Side-chain swaps in an antibody Fv against a Bacteroides SH3 beta-barrel protein

The target is an SH3 beta-barrel fold-containing protein from Bacteroides: MKKNFRHDVMSLAHRIFSLAQMSWSIALKKAWLIVKLITKMHKGVASFQYQKTDGSIRSAQGTLLKSITDLLVNGNGKSNDKTVAYFDIEKQAFRCFKIENILTIA

The starting Fv, numbered sequentially along each chain, is: VH: QVQLQESGPGLVKPSETLSLTCTVSGGSISGYSWSWIRQPPGKGLEWIGYILSPELIRYNPSLKSRVTISVDTSKKQFSLKLSSVTAADTAVYYCARKDVRREIRGLDIWGQGTMVTVSS VL: QSALTQPASVSGSPGQSITISCTGTSSNIGSDNSVSWYQQHPGKAPKFMIYDVSKRPSGVSNRFSGSKSGNTASLTISGLQAEDEADYYCSSRSSSGNLAFGGGTKLTVL

Modelled complex:
């Protein structure tokens, strides 16, 4: 049975809402941004911003192209329930950020 | 003991295409990015471009309109083509490796370089 | 903007310490810790000396050290030896992923 985007977004929004103590409307907006970002990164390079744990803002270009993820050994840089992983074009390495910390997508 | 070796014509006529190949021996091509760098006689190093995958290539903006980098994984080779050359393209051309998998963020292995002269 | 500025030359006597600077912008050296340094003897390919601002590859003497402050990276060579006479290049990656080299510094050991 295939999940649709709406179900994945709602599940993610509930997770963000429970983790980060923000309004439901903001959690839902962030969930949509995450789904859109991951979709874009599987197709190419995306530009986006997130807040780092030190409070500063990272403006990143990142990708999840298969030809790039195949550079990894044993699943390094995989996303999980609480983070998004991506290959950072500037850092030339995998980085990750907490799902609630997404700010914008270009 | 990974080694890189540049090969191609040492003399190219103006307006023609410079074509070079870098051959990788003693190691894998997977897990690395591959760069082309040049150095005109008596001058500094200039980055030309690098390839991470066929879908992710970066070029020096000053050369972007004339340069193509490609890879042949079965032959362990990557190539540089530079079109419409002039005397200003006379240089030693190097290929170099970056270890993406180990996150060593510098060019850790270089070829010996090959001199290309653009002259009529 | 993408250019990295190095002094054209520096000199020192055997046993002394010298520092080579590499000045960029907030969009390259200031934004990331991907600075690397290369040593080039005449007629030879560049040799990988420092990466990630201050890390040494295996086989590089601990006389070579790197640092960064703001938009300026530095290579320090202590206990100068005659074989250190060479050209030195810094390199950094911009936020767009483009690579740049400094103009190079000729080190003379007197």
């Amino acid at each position: 049975m295939k999940k649709n985007f709406r179900h994945d977004v709602m599940s993610l929004a509930h997770r963000i809402f429970s983790l980060a103590q923000m309004s439901w409307s903001i959690a839902l907006k962030k969930a949509w941004l995450i789904v859109k970002l991951i979709t874009k990164m599987h197709k190419g390079v995306a530009s986006f911003q997130y807040q780092k744990t030190d409070g500063s803002i990272r403006s990143a270009q990142g990708t999840l192209l298969k030809s790039i993820t195949d550079l990894l050994v044993n699943g390094n840089g995989k996303s999980n329930d609480k983070t998004v992983a991506y290959f950072d074009i500037e850092k030339q390495a995998f980085r990750c950020f907490k799902i609630e910390n997404i700010l914008t997508i270009a | 003991q990974v080694q890189l070796q540049e090969s191609g014509p040492g003399l190219v006529k103006p307006s023609e295409t410079l074509s070079l190949t870098c051959t990788v021996s003693g190691g894998s091509i997977s897990g690395y990015s591959w760069s082309w760098i040049r150095q005109p006689p008596g001058k500094g190093l200039e980055w030309i471009g690098y390839i991470l995958s066929p879908e992710l290539i970066r070029y020096n903006p000053s050369l972007k309109s004339r340069v193509t980098i490609s890879v042949d994984t079965s032959k362990k080779q990557f190539s540089l083509k530079l079109s419409s050359v002039t005397a200003a393209d006379t240089a030693v051309y190097y290929c170099a490796r970056k270890d993406v998998r180990r996150e060593i963020r510098g060019l850790d292995i270089w070829g010996q370089g090959t001199m290309v002269t653009v002259s009529s | 903007q993408s250019a990295l500025t190095q002094p054209a030359s520096v000199s020192g006597s055997p046993g002394q310490s010298i520092t080579i600077s590499c000045t960029g912008t907030s969009s390259n050296i200031g934004s990331d810790n991907s600075v690397s340094w290369y040593q080039q003897h005449p007629g030879k390919a560049p040799k990988f000396m420092i990466y990630d601002v201050s890390k040494r590859p295996s086989g590089v003497s601990n006389r070579f050290s790197g640092s960064k402050s703001g938009n300026t990276a530095s290579l320090t060579i202590s206990g100068l030896q005659a074989e250190d006479e060479a050209d030195y290049y810094c390199s950094s990656r911009s936020s767009s992923g483009n690579l740049a080299f400094g103009g190079g510094t000729k080190l003379t050991v007197l």

All structures and effects on binding here are computed predictions, not measurements.

Trial 1 is heavy-chain L52V + light-chain R93N + light-chain S95Q. In the starting design, which is the first template, L52 rests on target F87, R93 lies against target E90 and Q92, and S95 grazes target Q61 and E90. Carrying these swaps, the modelled complex appears about as stable as the template, so they are not kept. V52 now meets target I68, N93 largely withdraws, and Q95 and light-chain N33 engage target E90. Gains and losses may cancel.

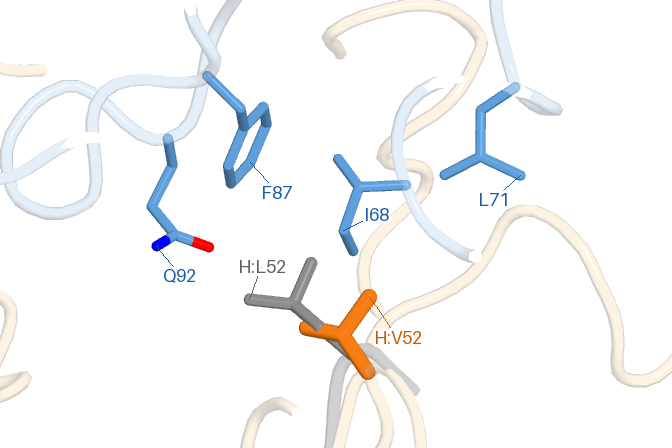
Heavy-chain L52V near target I68, L71, F87 and Q92, with the old side chain gray, the new one orange and target residues blue. Here and below, any dashes link polar atoms that lie close in one sampled model; the description keeps to bonds found in a majority of the models.

Trial 2 is heavy-chain L52A + heavy-chain L56M + light-chain S31T. L52 contacts target F87, L56 sits against target I68 and I89, and S31 hydrogen-bonds to target E90. Placed in the template, these swaps shift predicted binding very unfavorably. No reliable pose emerges. Disturbing both leucines may undo the hydrophobic fit, but no single swap can be blamed.

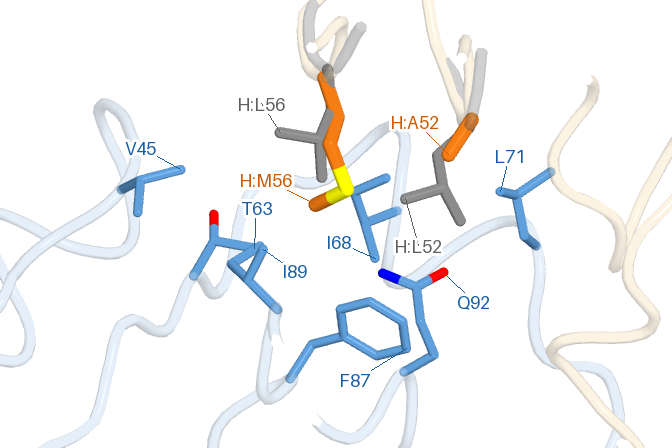
Heavy-chain L56M and L52A near target V45, I68, F87 and I89.

Trial 3 is heavy-chain G31F, at a CDR-H1 glycine that only brushes target L71. With it in place, the binder plausibly binds worse, as modelled. The ring reaches target L71 and L72, but heavy-chain R101 loses its hydrogen bond to the target L71 backbone, and heavy-chain E103 leaves target A93. The added bulk seems to come at the expense of CDR-H3 contacts.

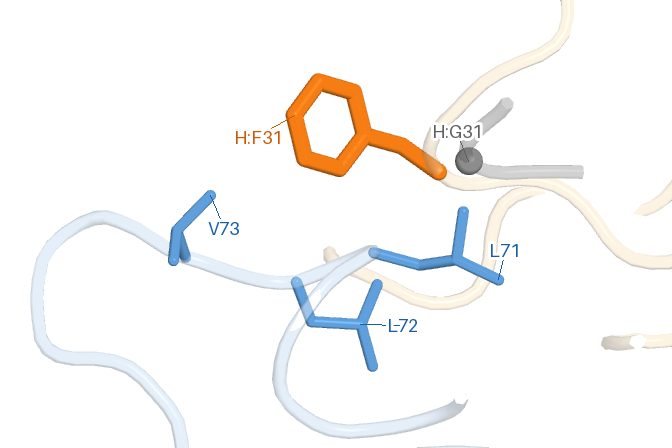
Heavy-chain G31F beside target L71, L72 and V73.

Trial 4 is heavy-chain R58W in CDR-H2, where the arginine skims target Q61 and I89. Per the model, the swap probably does little to affinity, and the template stands. Tryptophan settles against target I89, while heavy-chain Y50 loses its hydrogen bond to target Q92. Either the changes offset each other or neither matters much.

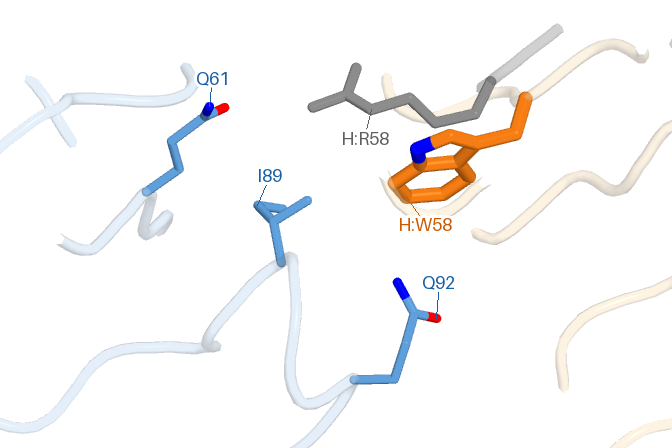
Heavy-chain R58W with target Q61, I89 and Q92.

Trial 5 is light-chain S31R, replacing the CDR-L1 serine that hydrogen-bonds to target E90. The binder is predicted to bind about as readily as before, and serine stays. Arginine forms a salt bridge with target E90 and a hydrogen bond to the target S59 backbone, but also approaches target R58. Repulsion from that positive neighbor may cancel the benefit.

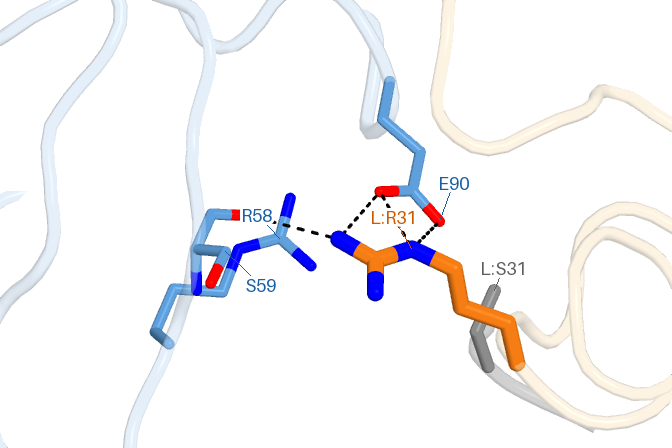
Light-chain S31R with target R58, S59 and E90.

Trial 6 is heavy-chain E55N + heavy-chain R101Y + light-chain S96F. E55 touches target L65 and hydrogen-bonds to target S67. R101 bonds to the target L71 backbone and lies on target V73, while S96 grazes target Q61 and I89. Put simply, the swaps make this binder stick far less tightly in the prediction. The pose is too uncertain to show which is responsible.

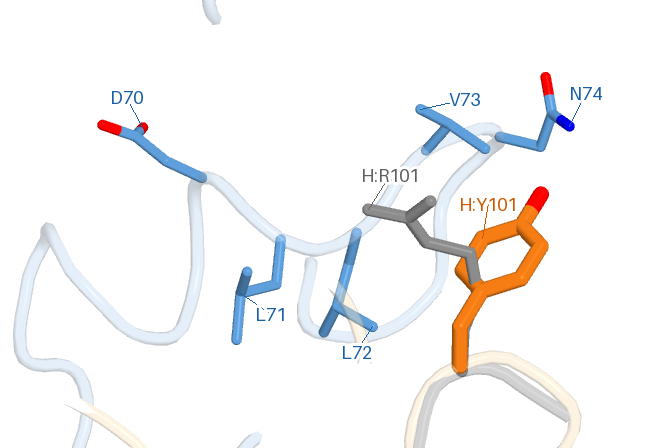
Heavy-chain R101Y beside the target stretch from D70 to N74.

Trial 7 is heavy-chain S53L, at a CDR-H2 serine hydrogen-bonded to target S67. Carrying leucine, the computed complex appears less stable than the template. Leucine touches target S67 and I68, but its side chain cannot hydrogen-bond, and heavy-chain E55 also loses its bond to target S67. New polar contacts elsewhere do not compensate, which suggests that this spot suits a small hydroxyl side chain.

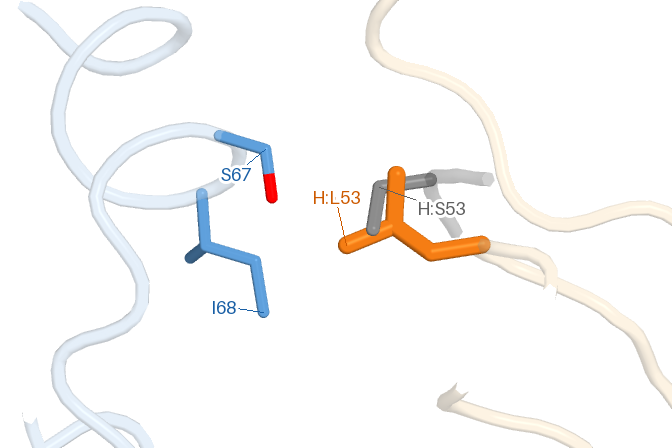
Heavy-chain S53L with target S67 and I68.

Trial 8 is heavy-chain L56N, at the CDR-H2 leucine lying against target I68 and I89. Placed in the template, it shifts predicted binding sharply for the worse, and the binder cannot be positioned with confidence. Asparagine is close to leucine in size but polar, so the likely cost is an amide facing a hydrophobic patch that offers it little hydrogen bonding.

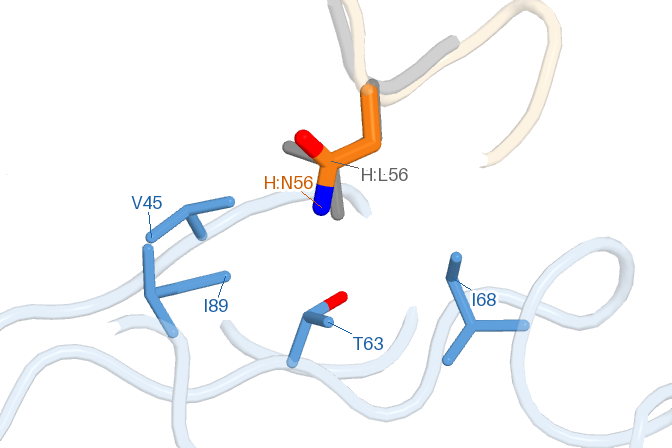
Heavy-chain L56N laid onto the earlier design's pose, with target V45, T63, I68 and I89.

Trial 9 is heavy-chain S53Y + heavy-chain V100M + light-chain S96F. S53 bonds to target S67, V100 rests on target F87, and S96 skims target Q61 and I89. With these in place, the modelled binder plausibly binds much worse. No dependable pose remains. Every side chain grows, so crowding is possible, and trial 7 casts suspicion on S53Y without isolating it.

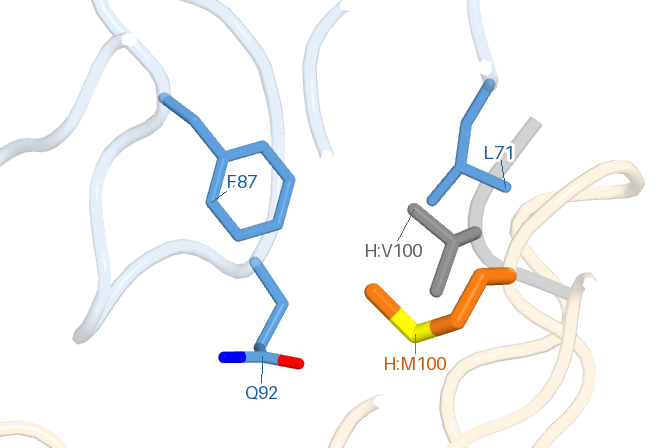
Heavy-chain V100M with target L71, F87 and Q92.

Trial 10 is heavy-chain L52I + E55H + R105N. L52 meets target F87, E55 meets target L65 and S67, and R105 sits near the like-charged target R95. Per the model, the combination probably lowers affinity. I52 touches target I68, F87 and Q92, N105 reaches target K91, and H55 keeps the bond to target S67 but leaves target L65. Heavy-chain E103 also comes off target A93. The lost packing may outweigh the new contacts.

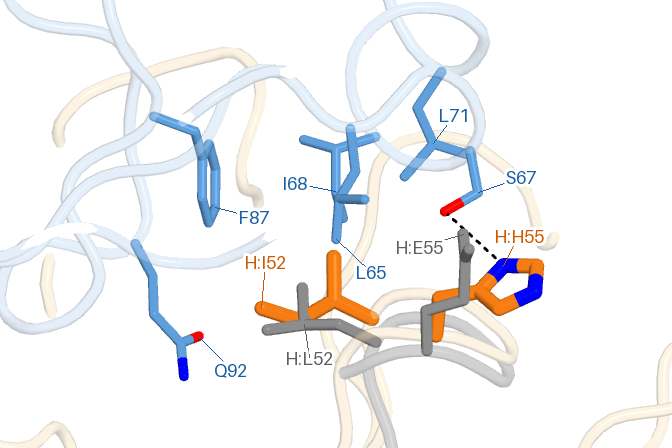
Heavy-chain L52I and E55H near target L65, S67, I68 and F87.

Trial 11 is light-chain S96Q in CDR-L3, where serine hardly reaches target Q61 and I89. The binder is expected to bind much as before, so the swap is dropped. Glutamine makes the same glancing contacts, suggesting a peripheral position where a longer polar side chain adds little.

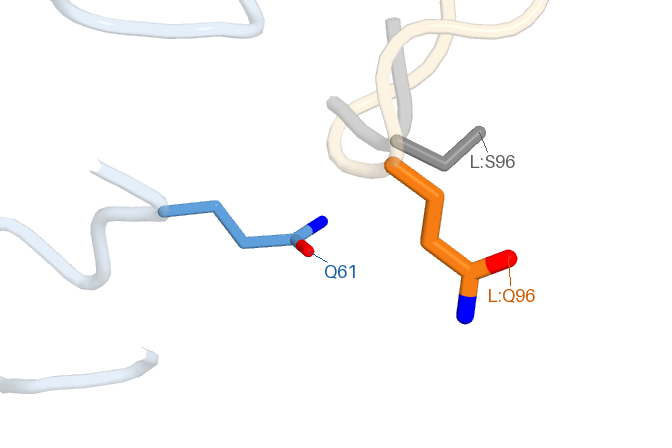
Light-chain S96Q beside target Q61.

Trial 12 is heavy-chain K98L + heavy-chain R105W + light-chain D32Y. K98 lies on target Q92, R105 is near target R95, and D32 forms a salt bridge with target K91 while touching the like-charged target E90. In short, the swaps are predicted to make the binder stick far less tightly. There is no trustworthy pose to inspect. Hydrophobic replacements for charged residues may suit this polar surface poorly.

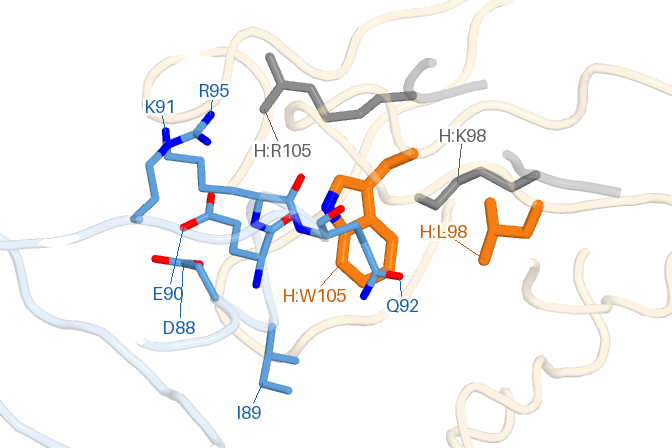
Heavy-chain R105W and K98L laid onto the earlier design's pose, near target E90, K91, Q92 and R95.

Trial 13 is heavy-chain Y50N, at a CDR-H2 tyrosine hydrogen-bonded to target Q92. Carrying asparagine, the modelled complex appears far less stable than the template, and its pose is unresolved. The same bond disappears in trial 4 without a net penalty, so the ring itself may matter, perhaps by supporting the surrounding loops.

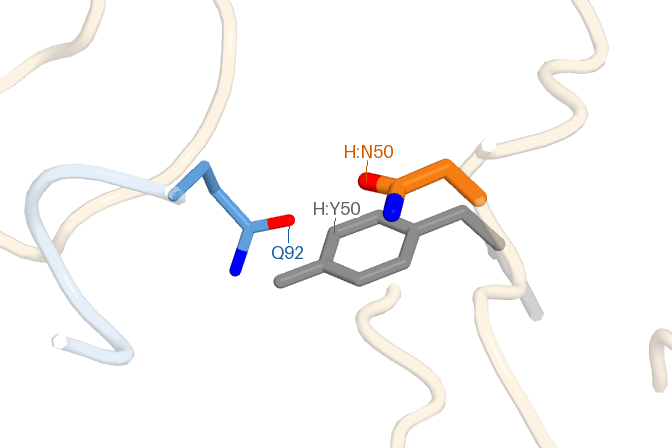
Heavy-chain Y50N with target Q92.

Trial 14 is heavy-chain P54K + heavy-chain E103D + light-chain S31R. P54 has no consistent target contact, E103 touches target A93 and pairs with target R95, and S31 bonds to target E90. Placed in the template, the swaps shift computed binding unfavorably. D103 keeps its partners, K54 finds none, and R31 again pairs with target E90 near target R58. Heavy-chain Y50 trades its bond to target Q92 for packing, and light-chain R93 leaves target E90. Since S31R alone is neutral, the lost proline rigidity or shorter acid may be involved.

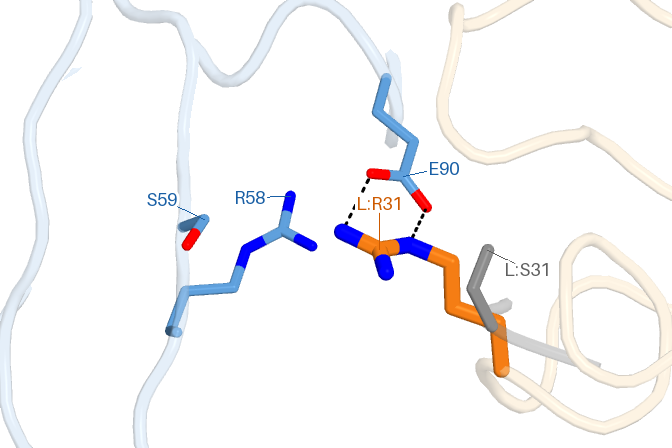
Light-chain S31R near target R58, S59 and E90.

Trial 15 is light-chain R93Y, at the CDR-L3 arginine lying against target E90 and Q92. With tyrosine in place, the binder plausibly binds better in the model, and this becomes the template. Y93 rests on target Q92, as heavy-chain R105 now does instead of heavy-chain K98. Heavy-chain V100 gains target L71, and light-chain N33 hydrogen-bonds to target E90. A flat, rigid ring may seat target Q92 better. Removing the charge may not suffice, since R93N brings no gain among the swaps of trial 1.

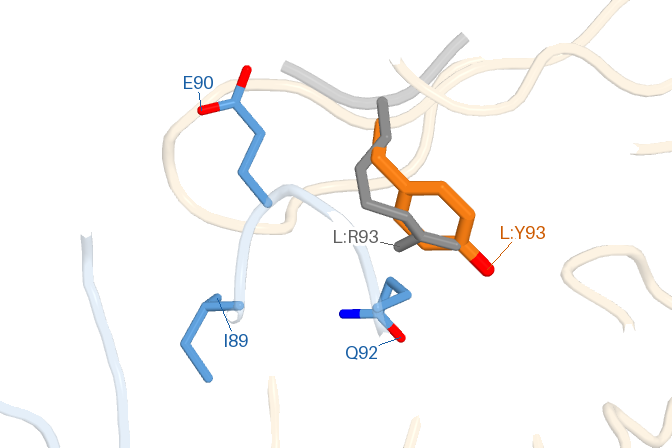
Light-chain R93Y with target I89, E90 and Q92.

Trial 16 is heavy-chain R58Y + D99N + R105P. In the new template, R58 grazes target V45 and I89, and D99 has no consistent target contact. R105 bonds to the target K91 backbone, touches target Q92 and lies near target R95. Per the model, the swaps probably boost affinity, and all join the template. The new side chains make little or no contact, but heavy-chain L52 and S53 gain target I68, and heavy-chain L56 moves from target I89 to V45. Heavy-chain Y50 and R101 lose their hydrogen bonds to the target. Less repulsion from target R95 or a stiffer CDR-H3 could explain the gain, though neither is isolated.

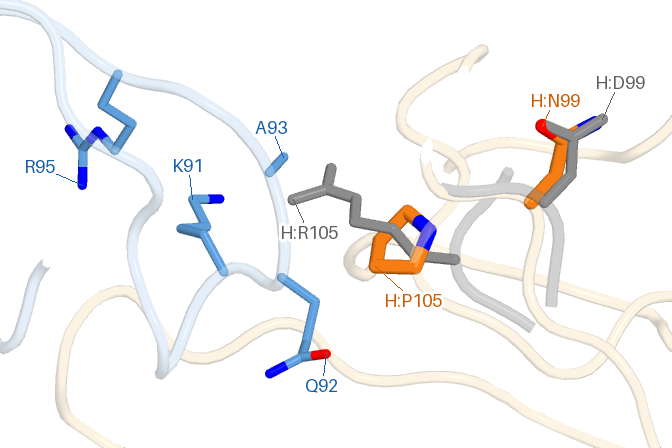
Heavy-chain R105P and D99N with target K91, Q92, A93 and R95.

Trial 17 is light-chain D32K + Y93K + S95R. D32 now forms salt bridges with target K52, R58 and R95, Y93 lies against target E90 and Q92, and S95 bonds through its backbone to target E90. The binder is predicted to bind much less readily, and the template stands. K32 pairs with target E90 instead, K93 touches target Q92, and R95 of the light chain meets target S59. Light-chain S31 and D52 lose their links to target E90 and K91, and heavy-chain E103 its bond to target N76. Added positive charge probably conflicts with this largely basic surface.

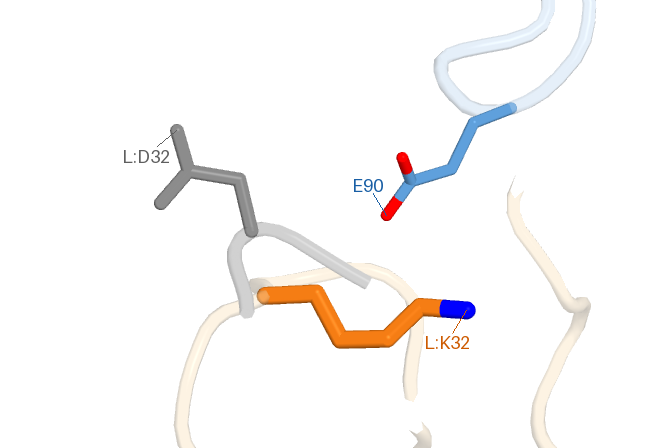
Light-chain D32K with target E90, the old binder laid onto the new pose.

The best design comes from trial 16 and carries heavy-chain R58Y + D99N + R105P with light-chain R93Y. It is predicted to bind far better than the start, with moderate confidence in the modelled interface.

Its sequence is: VH: QVQLQESGPGLVKPSETLSLTCTVSGGSISGYSWSWIRQPPGKGLEWIGYILSPELIYYNPSLKSRVTISVDTSKKQFSLKLSSVTAADTAVYYCARKNVRREIPGLDIWGQGTMVTVSS VL: QSALTQPASVSGSPGQSITISCTGTSSNIGSDNSVSWYQQHPGKAPKFMIYDVSKRPSGVSNRFSGSKSGNTASLTISGLQAEDEADYYCSSYSSSGNLAFGGGTKLTVL

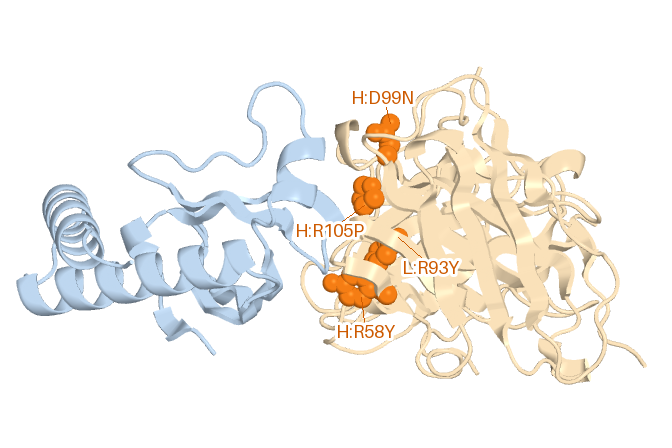
The whole final complex, with the target pale blue, the binder pale orange and side chains that differ from the start as orange spheres.

The predictions favor hydrophobic side chains at heavy-chain L52, L56 and V100, covering target V45, L65, I68, L71 and F87, with the clearest evidence at position 56. Beside them, they favor a small hydroxyl at heavy-chain S53, which joins heavy-chain E55 in bonding to target S67, and a retained tyrosine at heavy-chain position 50. In CDR-H3, the long polar side chains of K98, R101 and E103 reach target Q92, V73 and N76 respectively.

On the light chain, the predictions favor an aromatic Y93 against target Q92, acidic D32 and D52 facing the target's lysines and arginines, and small polar residues around target E90. Heavy-chain Y58, N99 and P105 are supported only as a set. The predictions argue against a polar residue at heavy-chain position 56, bulk at heavy-chain positions 31 and 53, and a build-up of positive charge on the light chain near the target's basic patch.